# A nanobody against the acidic face of a Rieske domain

The nanobody covered a patch of strands and loops on its target, a Rieske domain-containing protein from the FCB group. This surface offered several acidic side chains, a tryptophan, a stretch of accessible backbone and a loop with two neighbouring prolines.

Target sequence: MGFIKAADLNELQPGQVKMVAGEGREIALCNVDGTYYAVDNICPHMGAPLCEGDLDGTDIWCPFHGASFDVTNGEVLSPPAYENLTCFPVRVTDSAIEVEI

Starting binder: EVQLVESGGGLVQPGGSLRLSCAASGFTFSRSHMGWFRQAPGQEREFVAAIAGGSDYTDYSDSAEGRFTISRDNAKNTVYLQMNSLKPEDTGVYFCARIRNFFNYEVRTVWGQGTQVTVSS

Predicted complex (target, then binder):
Amino acid sequence: MGFIKAADLNELQPGQVKMVAGEGREIALCNVDGTYYAVDNICPHMGAPLCEGDLDGTDIWCPFHGASFDVTNGEVLSPPAYENLTCFPVRVTDSAIEVEI
Amino acid sequence: EVQLVESGGGLVQPGGSLRLSCAASGFTFSRSHMGWFRQAPGQEREFVAAIAGGSDYTDYSDSAEGRFTISRDNAKNTVYLQMNSLKPEDTGVYFCARIRNFFNYEVRTVWGQGTQVTVSS
């Protein structure tokens, strides 16, 4: 298992999204009302960075063309995307928020 | 509070047209998927048309394809259904809906009160 540090414990406030890079991957770390989820940062439609989009509850909206996804399970919710996001395990330690790549 | 208020229903002859409107409030309209459903007496509510938030992608039932057009005006927080070539089979109560999942309309959908459309022979 390859967990990497993604954020400090208080770095990411509810409703915020942070891009986390590691092992050649971009991951969107999302804070949904105090629960953290991690999904691919790259929108499958045209590669837009989801970290620049809006997180509304559990739903993240692609900034360019308006596809939306459920960050809790990666499920695509609307066109123009038609593919789910990959999800990554998240754990909260004494000192950090970590994501397994 | 989410509110969806339909208008524009009425009585029309077969072959006629109606334009339904749905005024929405209490949520970020431009980032919401919207749709129209209908229910005839004694029938289950059925999908008519949907339009995605953000992208304006549309989907139609087989019975609506080619005759009905869904559209939205984000400045007015309003979704429309233009219904042409109406048939007696189109009679029913038409409901505006806020849709969470564009690929599965039954999950977490919020409904308006409905507007009656009657197509008399």
């Amino acid at each position: 298992m390859g967990f990497i540090k993604a954020a400090d414990l208080n770095e990411l406030q509810p409703g915020q999204v942070k891009m986390v890079a590691g092992e050649g991957r971009e991951i969107a770390l999302c804070n949904v009302d105090g629960t953290y989820y991690a999904v691919d940062n790259i929108c499958p439609h045209m590669g837009a960075p989801l970290c620049e989009g809006d997180l509304d509850g559990t739903d993240i909206w692609c900034p360019f063309h308006g596809a939306s996804f459920d960050v809790t399970n990666g499920e695509v919710l609307s066109p123009p995307a038609y593919e789910n996001l990959t999800c990554f395990p998240v754990r909260v330690t004494d000192s950090a928020i970590e994501v397994e790549i | 509070e989410v509110q969806l208020v339909e208008s524009g229903g009425g009585l029309v002859q077969p072959g006629g047209s109606l334009r339904l409107s749905c005024a929405a409030s209490g949520f970020t309209f431009s980032r919401s998927h919207m749709g129209w459903f209908r229910q005839a007496p004694g029938q289950e509510r059925e999908f008519v048309a949907a339009i995605a938030g953000g992208s304006d992608y549309t989907d139609y039932s087989d019975s609506a394809e080619g005759r009905f057009t869904i559209s939205r005006d984000n400045a007015k927080n309003t979704v429309y259904l233009q219904m042409n070539s109406l048939k007696p089979e189109d009679t029913g109560v038409y409901f505006c809906a806020r849709i969470r999942n564009f690929f599965n309309y039954e999950v977490r959908t919020v409904w308006g009160q409905g507007t009656q459309v009657t197509v008399s022979s």

All structures and outcomes here came from computational predictions assessed at the interface, and none was measured. Each candidate changed the binder's running best, and numbering ran sequentially along each chain rather than by an antibody scheme.

## CDR3 beside the target's Tyr82

The first candidate changed methionine 34 to valine in CDR1 and phenylalanine 103 to glutamine in CDR3. Predicted binding moved upward, making it the running best. Position 34 had no steady target contact before or after. Phe103 had lain against the target's Val76 through Pro79 and Tyr82, whereas Gln103 kept only Tyr82.

Elsewhere, binder Arg31 gained a salt bridge to target Asp56, and binder His33 and Asn101 gained hydrogen bonds to the target backbone at Leu77 and Val76, respectively. These polar links may have outweighed the lost packing, though neither change could be credited alone.

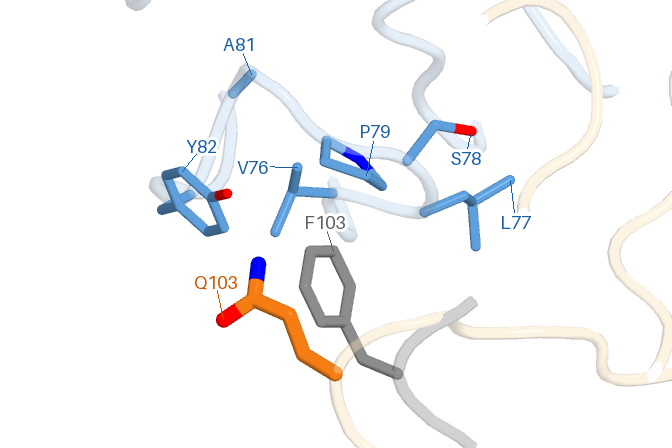
Phenylalanine 103 to glutamine, with the old side chain gray, the new one orange and target residues, including Val76 and Tyr82, blue. Only one of the repeated predictions is pictured each time, with dashes for its possible hydrogen bonds; a bond that most other predictions lack is treated as absent in the text.

Changing glutamine 103 to tyrosine produced looser predicted binding than the running best, so glutamine stayed. The ring recovered phenylalanine's packing and added hydrogen bonds to the target backbone at Ser78 and Ala81. However, binder Asn101 lost its bond to target Val76, and binder Arg108 its salt bridge to target Glu75. An aromatic ring here seemed to gain contacts at its neighbours' expense.

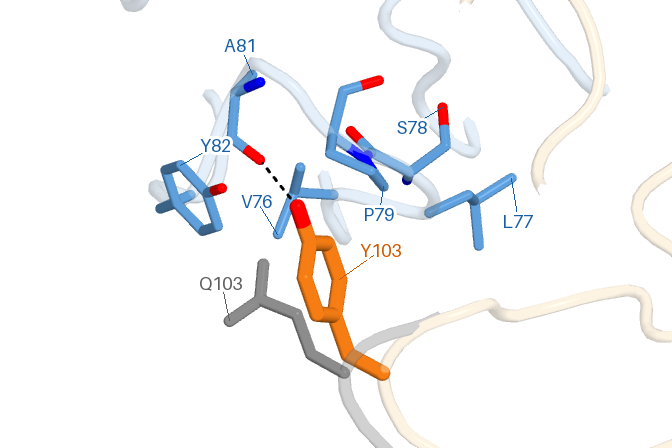
Glutamine 103 to tyrosine, beside target Ser78, Ala81 and Tyr82.

## CDR1, CDR3 and the acidic patches

With arginine 31 to isoleucine and histidine 33 to valine, both in CDR1, the predicted result was a large loss of binding. Arg31 had paired with target Asp54 and Asp56 and rested on Trp61, while His33 had hydrogen-bonded to target Leu77 and Ser78. The candidate could not be placed reliably, plausibly because hydrocarbon side chains supply neither charge nor hydrogen bonds.

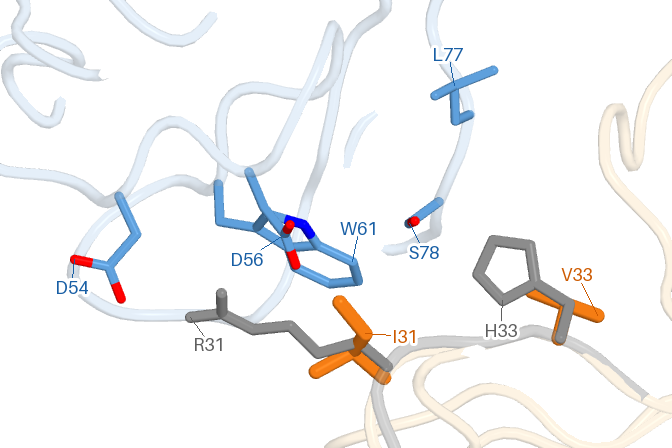
Arginine 31 to isoleucine and histidine 33 to valine, overlaid on the earlier pose near target Asp54, Asp56 and Leu77.

The candidate with histidine 33 to glutamine and arginine 100 to leucine was judged far worse in predicted binding. In CDR3, Arg100 had formed salt bridges with the target's Asp59 and Asp70, hydrogen-bonded to its Thr58 and leaned on its Leu77. No dependable pose emerged. Leucine could not replace those polar links, making it the likelier culprit.

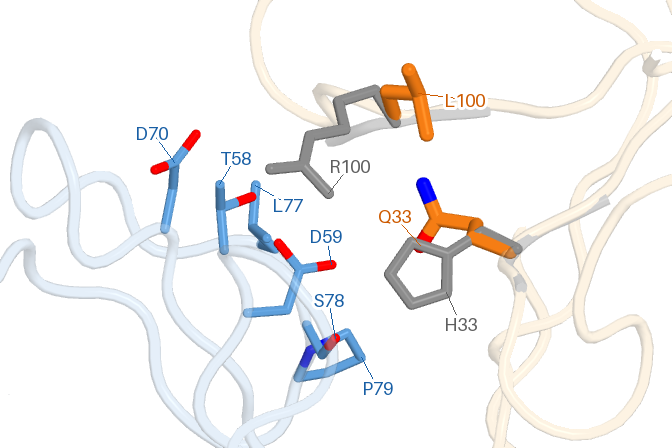
Histidine 33 to glutamine and arginine 100 to leucine, overlaid on the earlier pose near target Asp59, Asp70 and Leu77.

Scoring arginine 100 to lysine with asparagine 101 to serine suggested poorer predicted binding. Lys100 kept target Asp59 and Leu77 but lost Asp70 and Thr58. Ser101 still bonded to target Glu75 but missed the Val76 backbone. Positive charge alone may not have sufficed, since arginine's broad guanidinium group can engage more partners than lysine's amine, though the shorter serine could also have mattered.

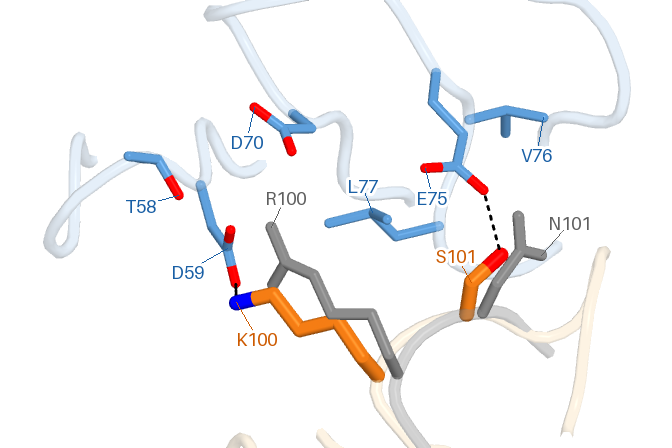
Arginine 100 to lysine and asparagine 101 to serine, beside target Asp59, Asp70, Glu75 and Val76.

For arginine 31 to leucine with asparagine 101 to lysine, predicted binding moved sharply downward. The pose was uncertain, but a new positive charge near target Glu75 apparently could not make up for removing Arg31's salt bridges and Asn101's amide.

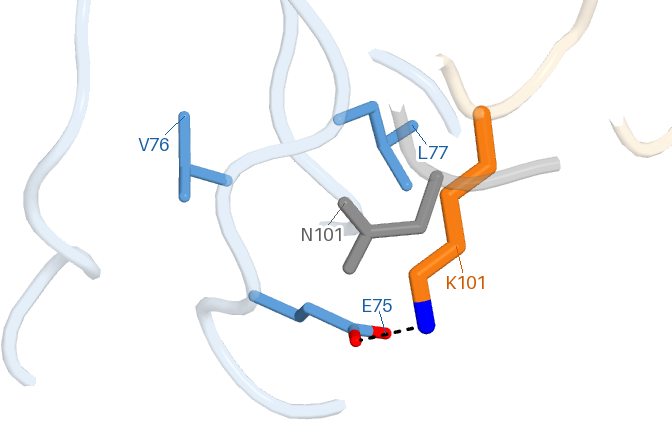
Asparagine 101 to lysine, beside target Glu75, Val76 and Leu77.

Changing arginine 31 to tryptophan alone produced far looser predicted binding, with no trustworthy pose. This isolated position 31: a large ring, although able in principle to pack against target Trp61, seemed no substitute for a positive charge between the target's Asp54 and Asp56.

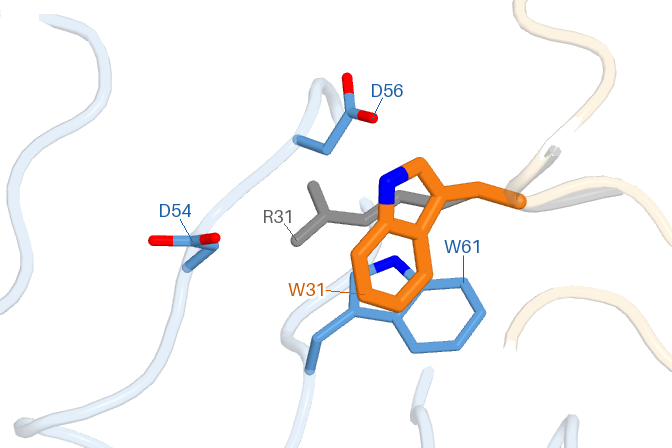
Arginine 31 to tryptophan, overlaid on the earlier pose near target Asp54, Asp56 and Trp61.

When the binder took on arginine 31 to threonine and arginine 100 to glutamine, the modelled result was a large loss of binding. Its placement was unresolved. Both replacements were polar but neutral, suggesting that the target's aspartate pairs needed charged partners.

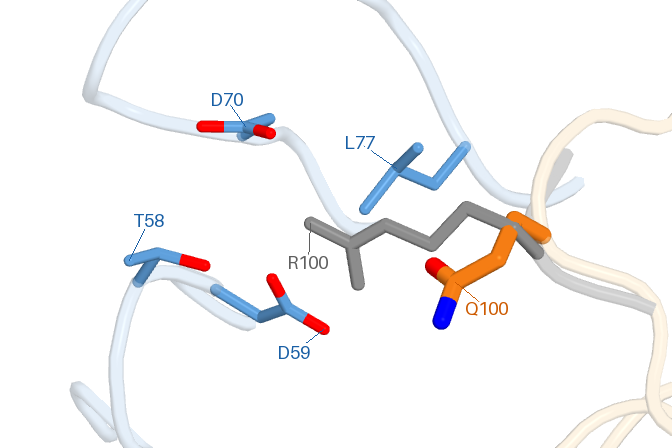
Arginine 100 to glutamine, overlaid on the earlier pose near target Thr58, Asp59 and Asp70.

## Around the target's Trp61 and prolines

The candidate with glycine 53 to lysine and tyrosine 57 to arginine, both in CDR2, was judged far worse in computed binding. Gly53 had only grazed target Trp61, and Tyr57 had rested on target Pro79. There was no reliable pose to inspect, but long, charged side chains probably suited these nonpolar rings poorly.

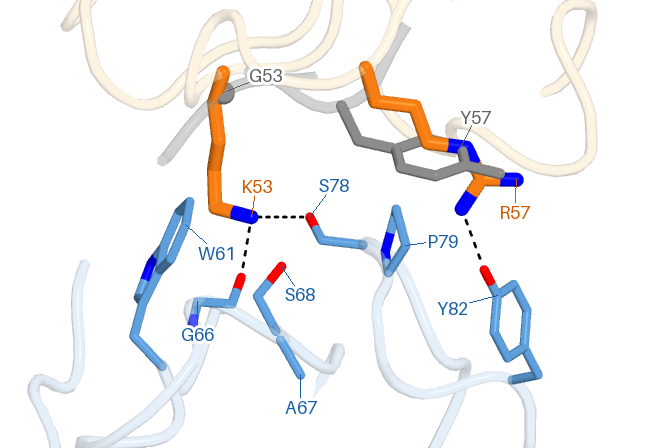
Glycine 53 to lysine and tyrosine 57 to arginine, beside target Trp61 and Pro79.

Scoring phenylalanine 102 to isoleucine with arginine 108 to asparagine, both in CDR3, suggested much poorer predicted binding. Phe102 had bonded backbone to backbone with target Leu77 and covered Pro79, while Arg108 had paired with target Asp70 and Glu75. The new arrangement was uncertain, and losing either the ring or the charge could have been responsible.

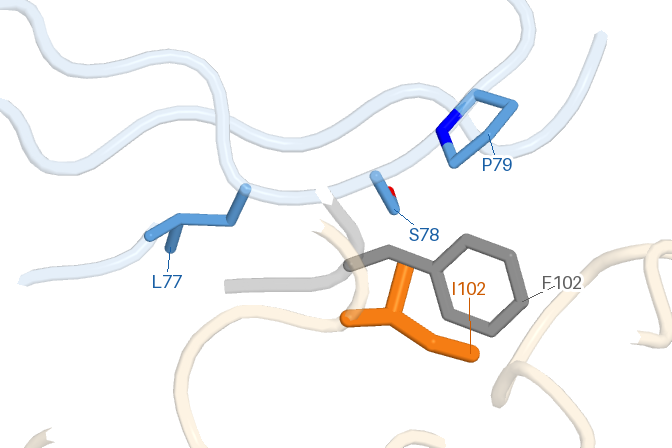
Phenylalanine 102 to isoleucine, beside target Leu77, Ser78 and Pro79.

For histidine 33 to glutamine with glycine 53 to proline, predicted binding stayed about level, and the running best stood. Gln33 kept the bond to the target's Leu77 backbone and still touched its Ser78, though without a hydrogen bond. Pro53 settled against target Trp61. This tolerance of glutamine pointed to Leu100 as the main problem in the earlier pairing.

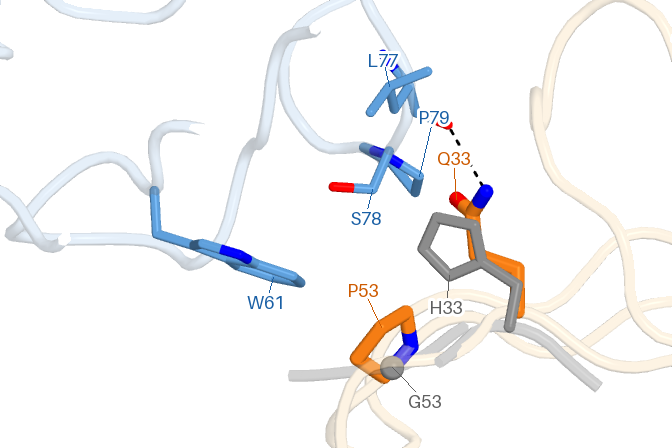
Histidine 33 to glutamine and glycine 53 to proline, beside target Trp61, Leu77 and Ser78.

Changing histidine 33 to asparagine and tyrosine 57 to tryptophan produced tighter predicted binding, and both were carried forward. Asn33 retained only the bond to the target's Leu77 backbone. Trp57 spread across target Pro79 and Pro80, and binder Ser55 regained a hydrogen bond to the Pro79 backbone. Aromatic faces pack well on proline, so the wider ring plausibly helped, though it was not tested alone.

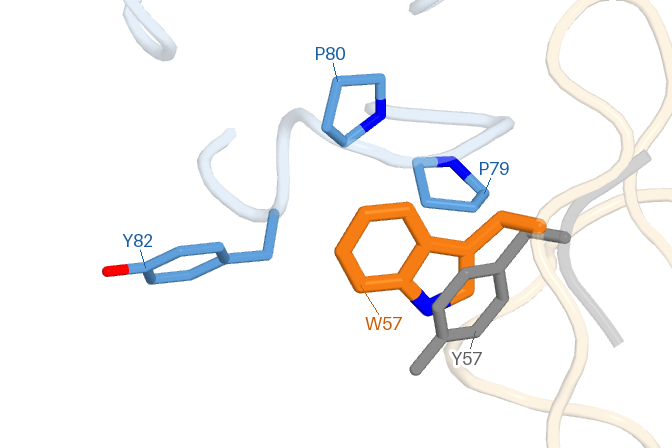
Tyrosine 57 to tryptophan, beside target Pro79, Pro80 and Tyr82.

With arginine 31 to tyrosine and phenylalanine 102 to arginine, the predicted result was a large loss of binding. No convincing pose was found. The pair removed a charge from the target's Asp54 and Asp56 and introduced one by its nonpolar Pro79, probably mismatching both sites.

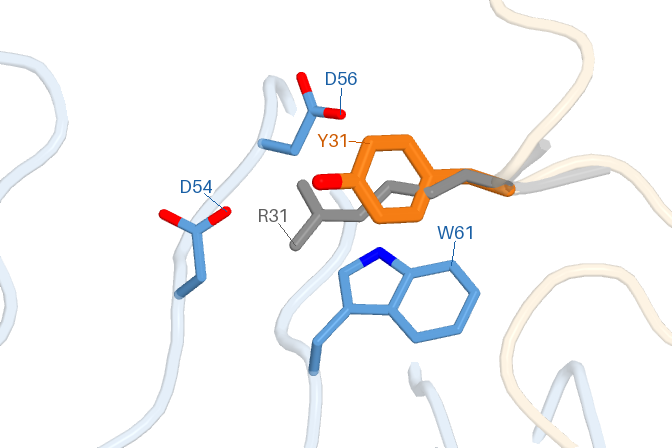
Arginine 31 to tyrosine, overlaid on the earlier pose near target Asp54, Asp56 and Trp61.

## Along the target from Glu75 to Tyr82

The candidate with serine 55 to lysine and arginine 108 to lysine was judged far worse in predicted binding, and its pose remained unclear. In CDR2, lysine may have been too long to reproduce Ser55's bond to the target's Pro79 backbone. Lys108 preserved the charge that had met target Glu75, but perhaps not the geometry.

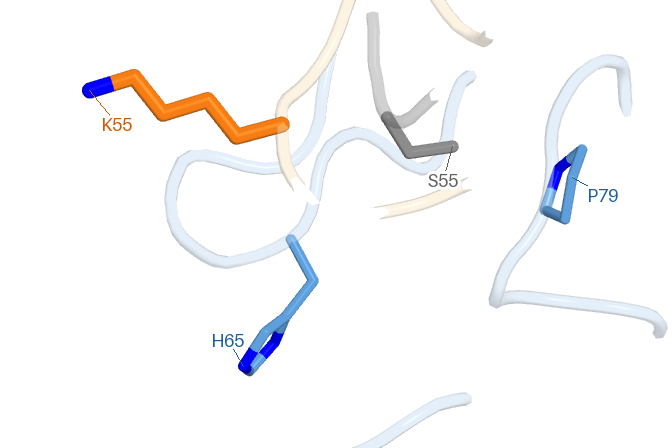
Serine 55 to lysine, beside target His65 and Pro79.

Scoring asparagine 101 to valine suggested much poorer predicted binding. Valine still touched target Glu75 but lost the hydrogen bonds to it and to the Val76 backbone. Binder Arg100 traded target Asp59 for Glu75, binder Glu106 came near that same negative charge, and CDR2 lost some of its hold on the prolines. The amide therefore appeared to help align the wider interface.

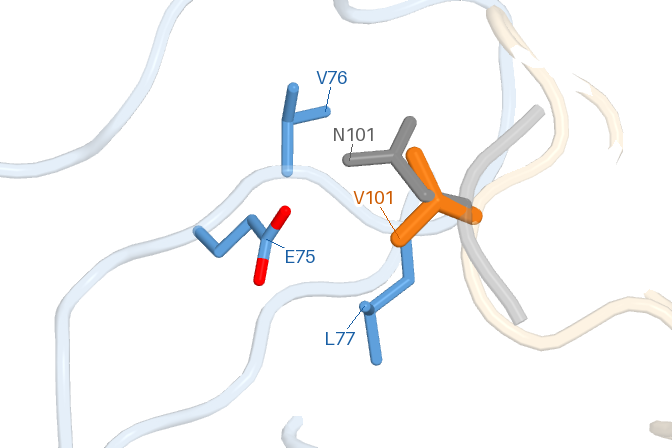
Asparagine 101 to valine, beside target Glu75, Val76 and Leu77.

For glutamine 103 to arginine, predicted binding moved upward, and the change was kept. Arg103 still lay against target Tyr82 but lacked the bond to its backbone that Gln103 had made in the running best. The contacts did not explain the gain.

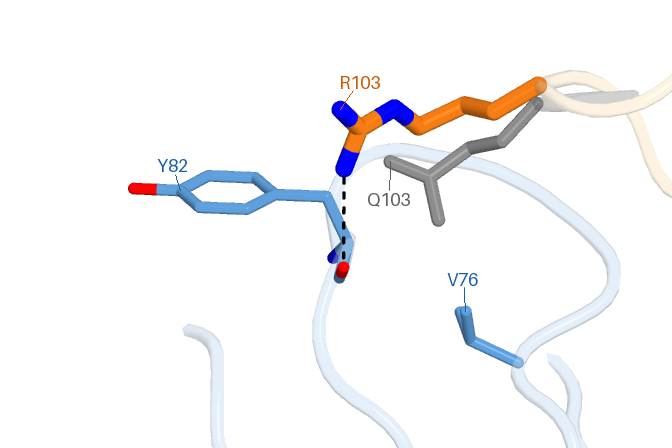
Glutamine 103 to arginine, beside target Val76 and Tyr82.

## The whole interface

The best design overall carried Asn33, Val34, Trp57 and Arg103. It was predicted to bind far better than the start, with moderate confidence in its modelled interface.

Final binder: EVQLVESGGGLVQPGGSLRLSCAASGFTFSRSNVGWFRQAPGQEREFVAAIAGGSDWTDYSDSAEGRFTISRDNAKNTVYLQMNSLKPEDTGVYFCARIRNFRNYEVRTVWGQGTQVTVSS

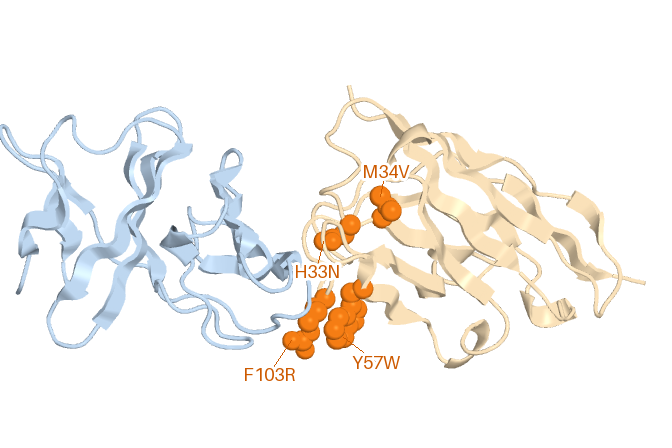
The final complex, with the target pale blue, the binder pale orange and side chains differing from the start as orange spheres.

The predictions favored binder arginines at 31 and 100 facing the target's aspartate pairs, with Arg108 near its Glu75. Along the target backbone they favored Asn101's amide, a hydrogen-bonding side chain at 33 and a small serine at 55. Aromatic rings at 57 and 102 suited the target's prolines. Among these positions, only 31 and 101 were tested alone.

At binder position 103, flexible arginine or glutamine fared better than tyrosine, despite fewer contacts. The predictions argued against neutralizing the salt-bridging arginines, assuming lysine could replace them, making position 101 nonpolar, or placing long, charged side chains against the target's prolines.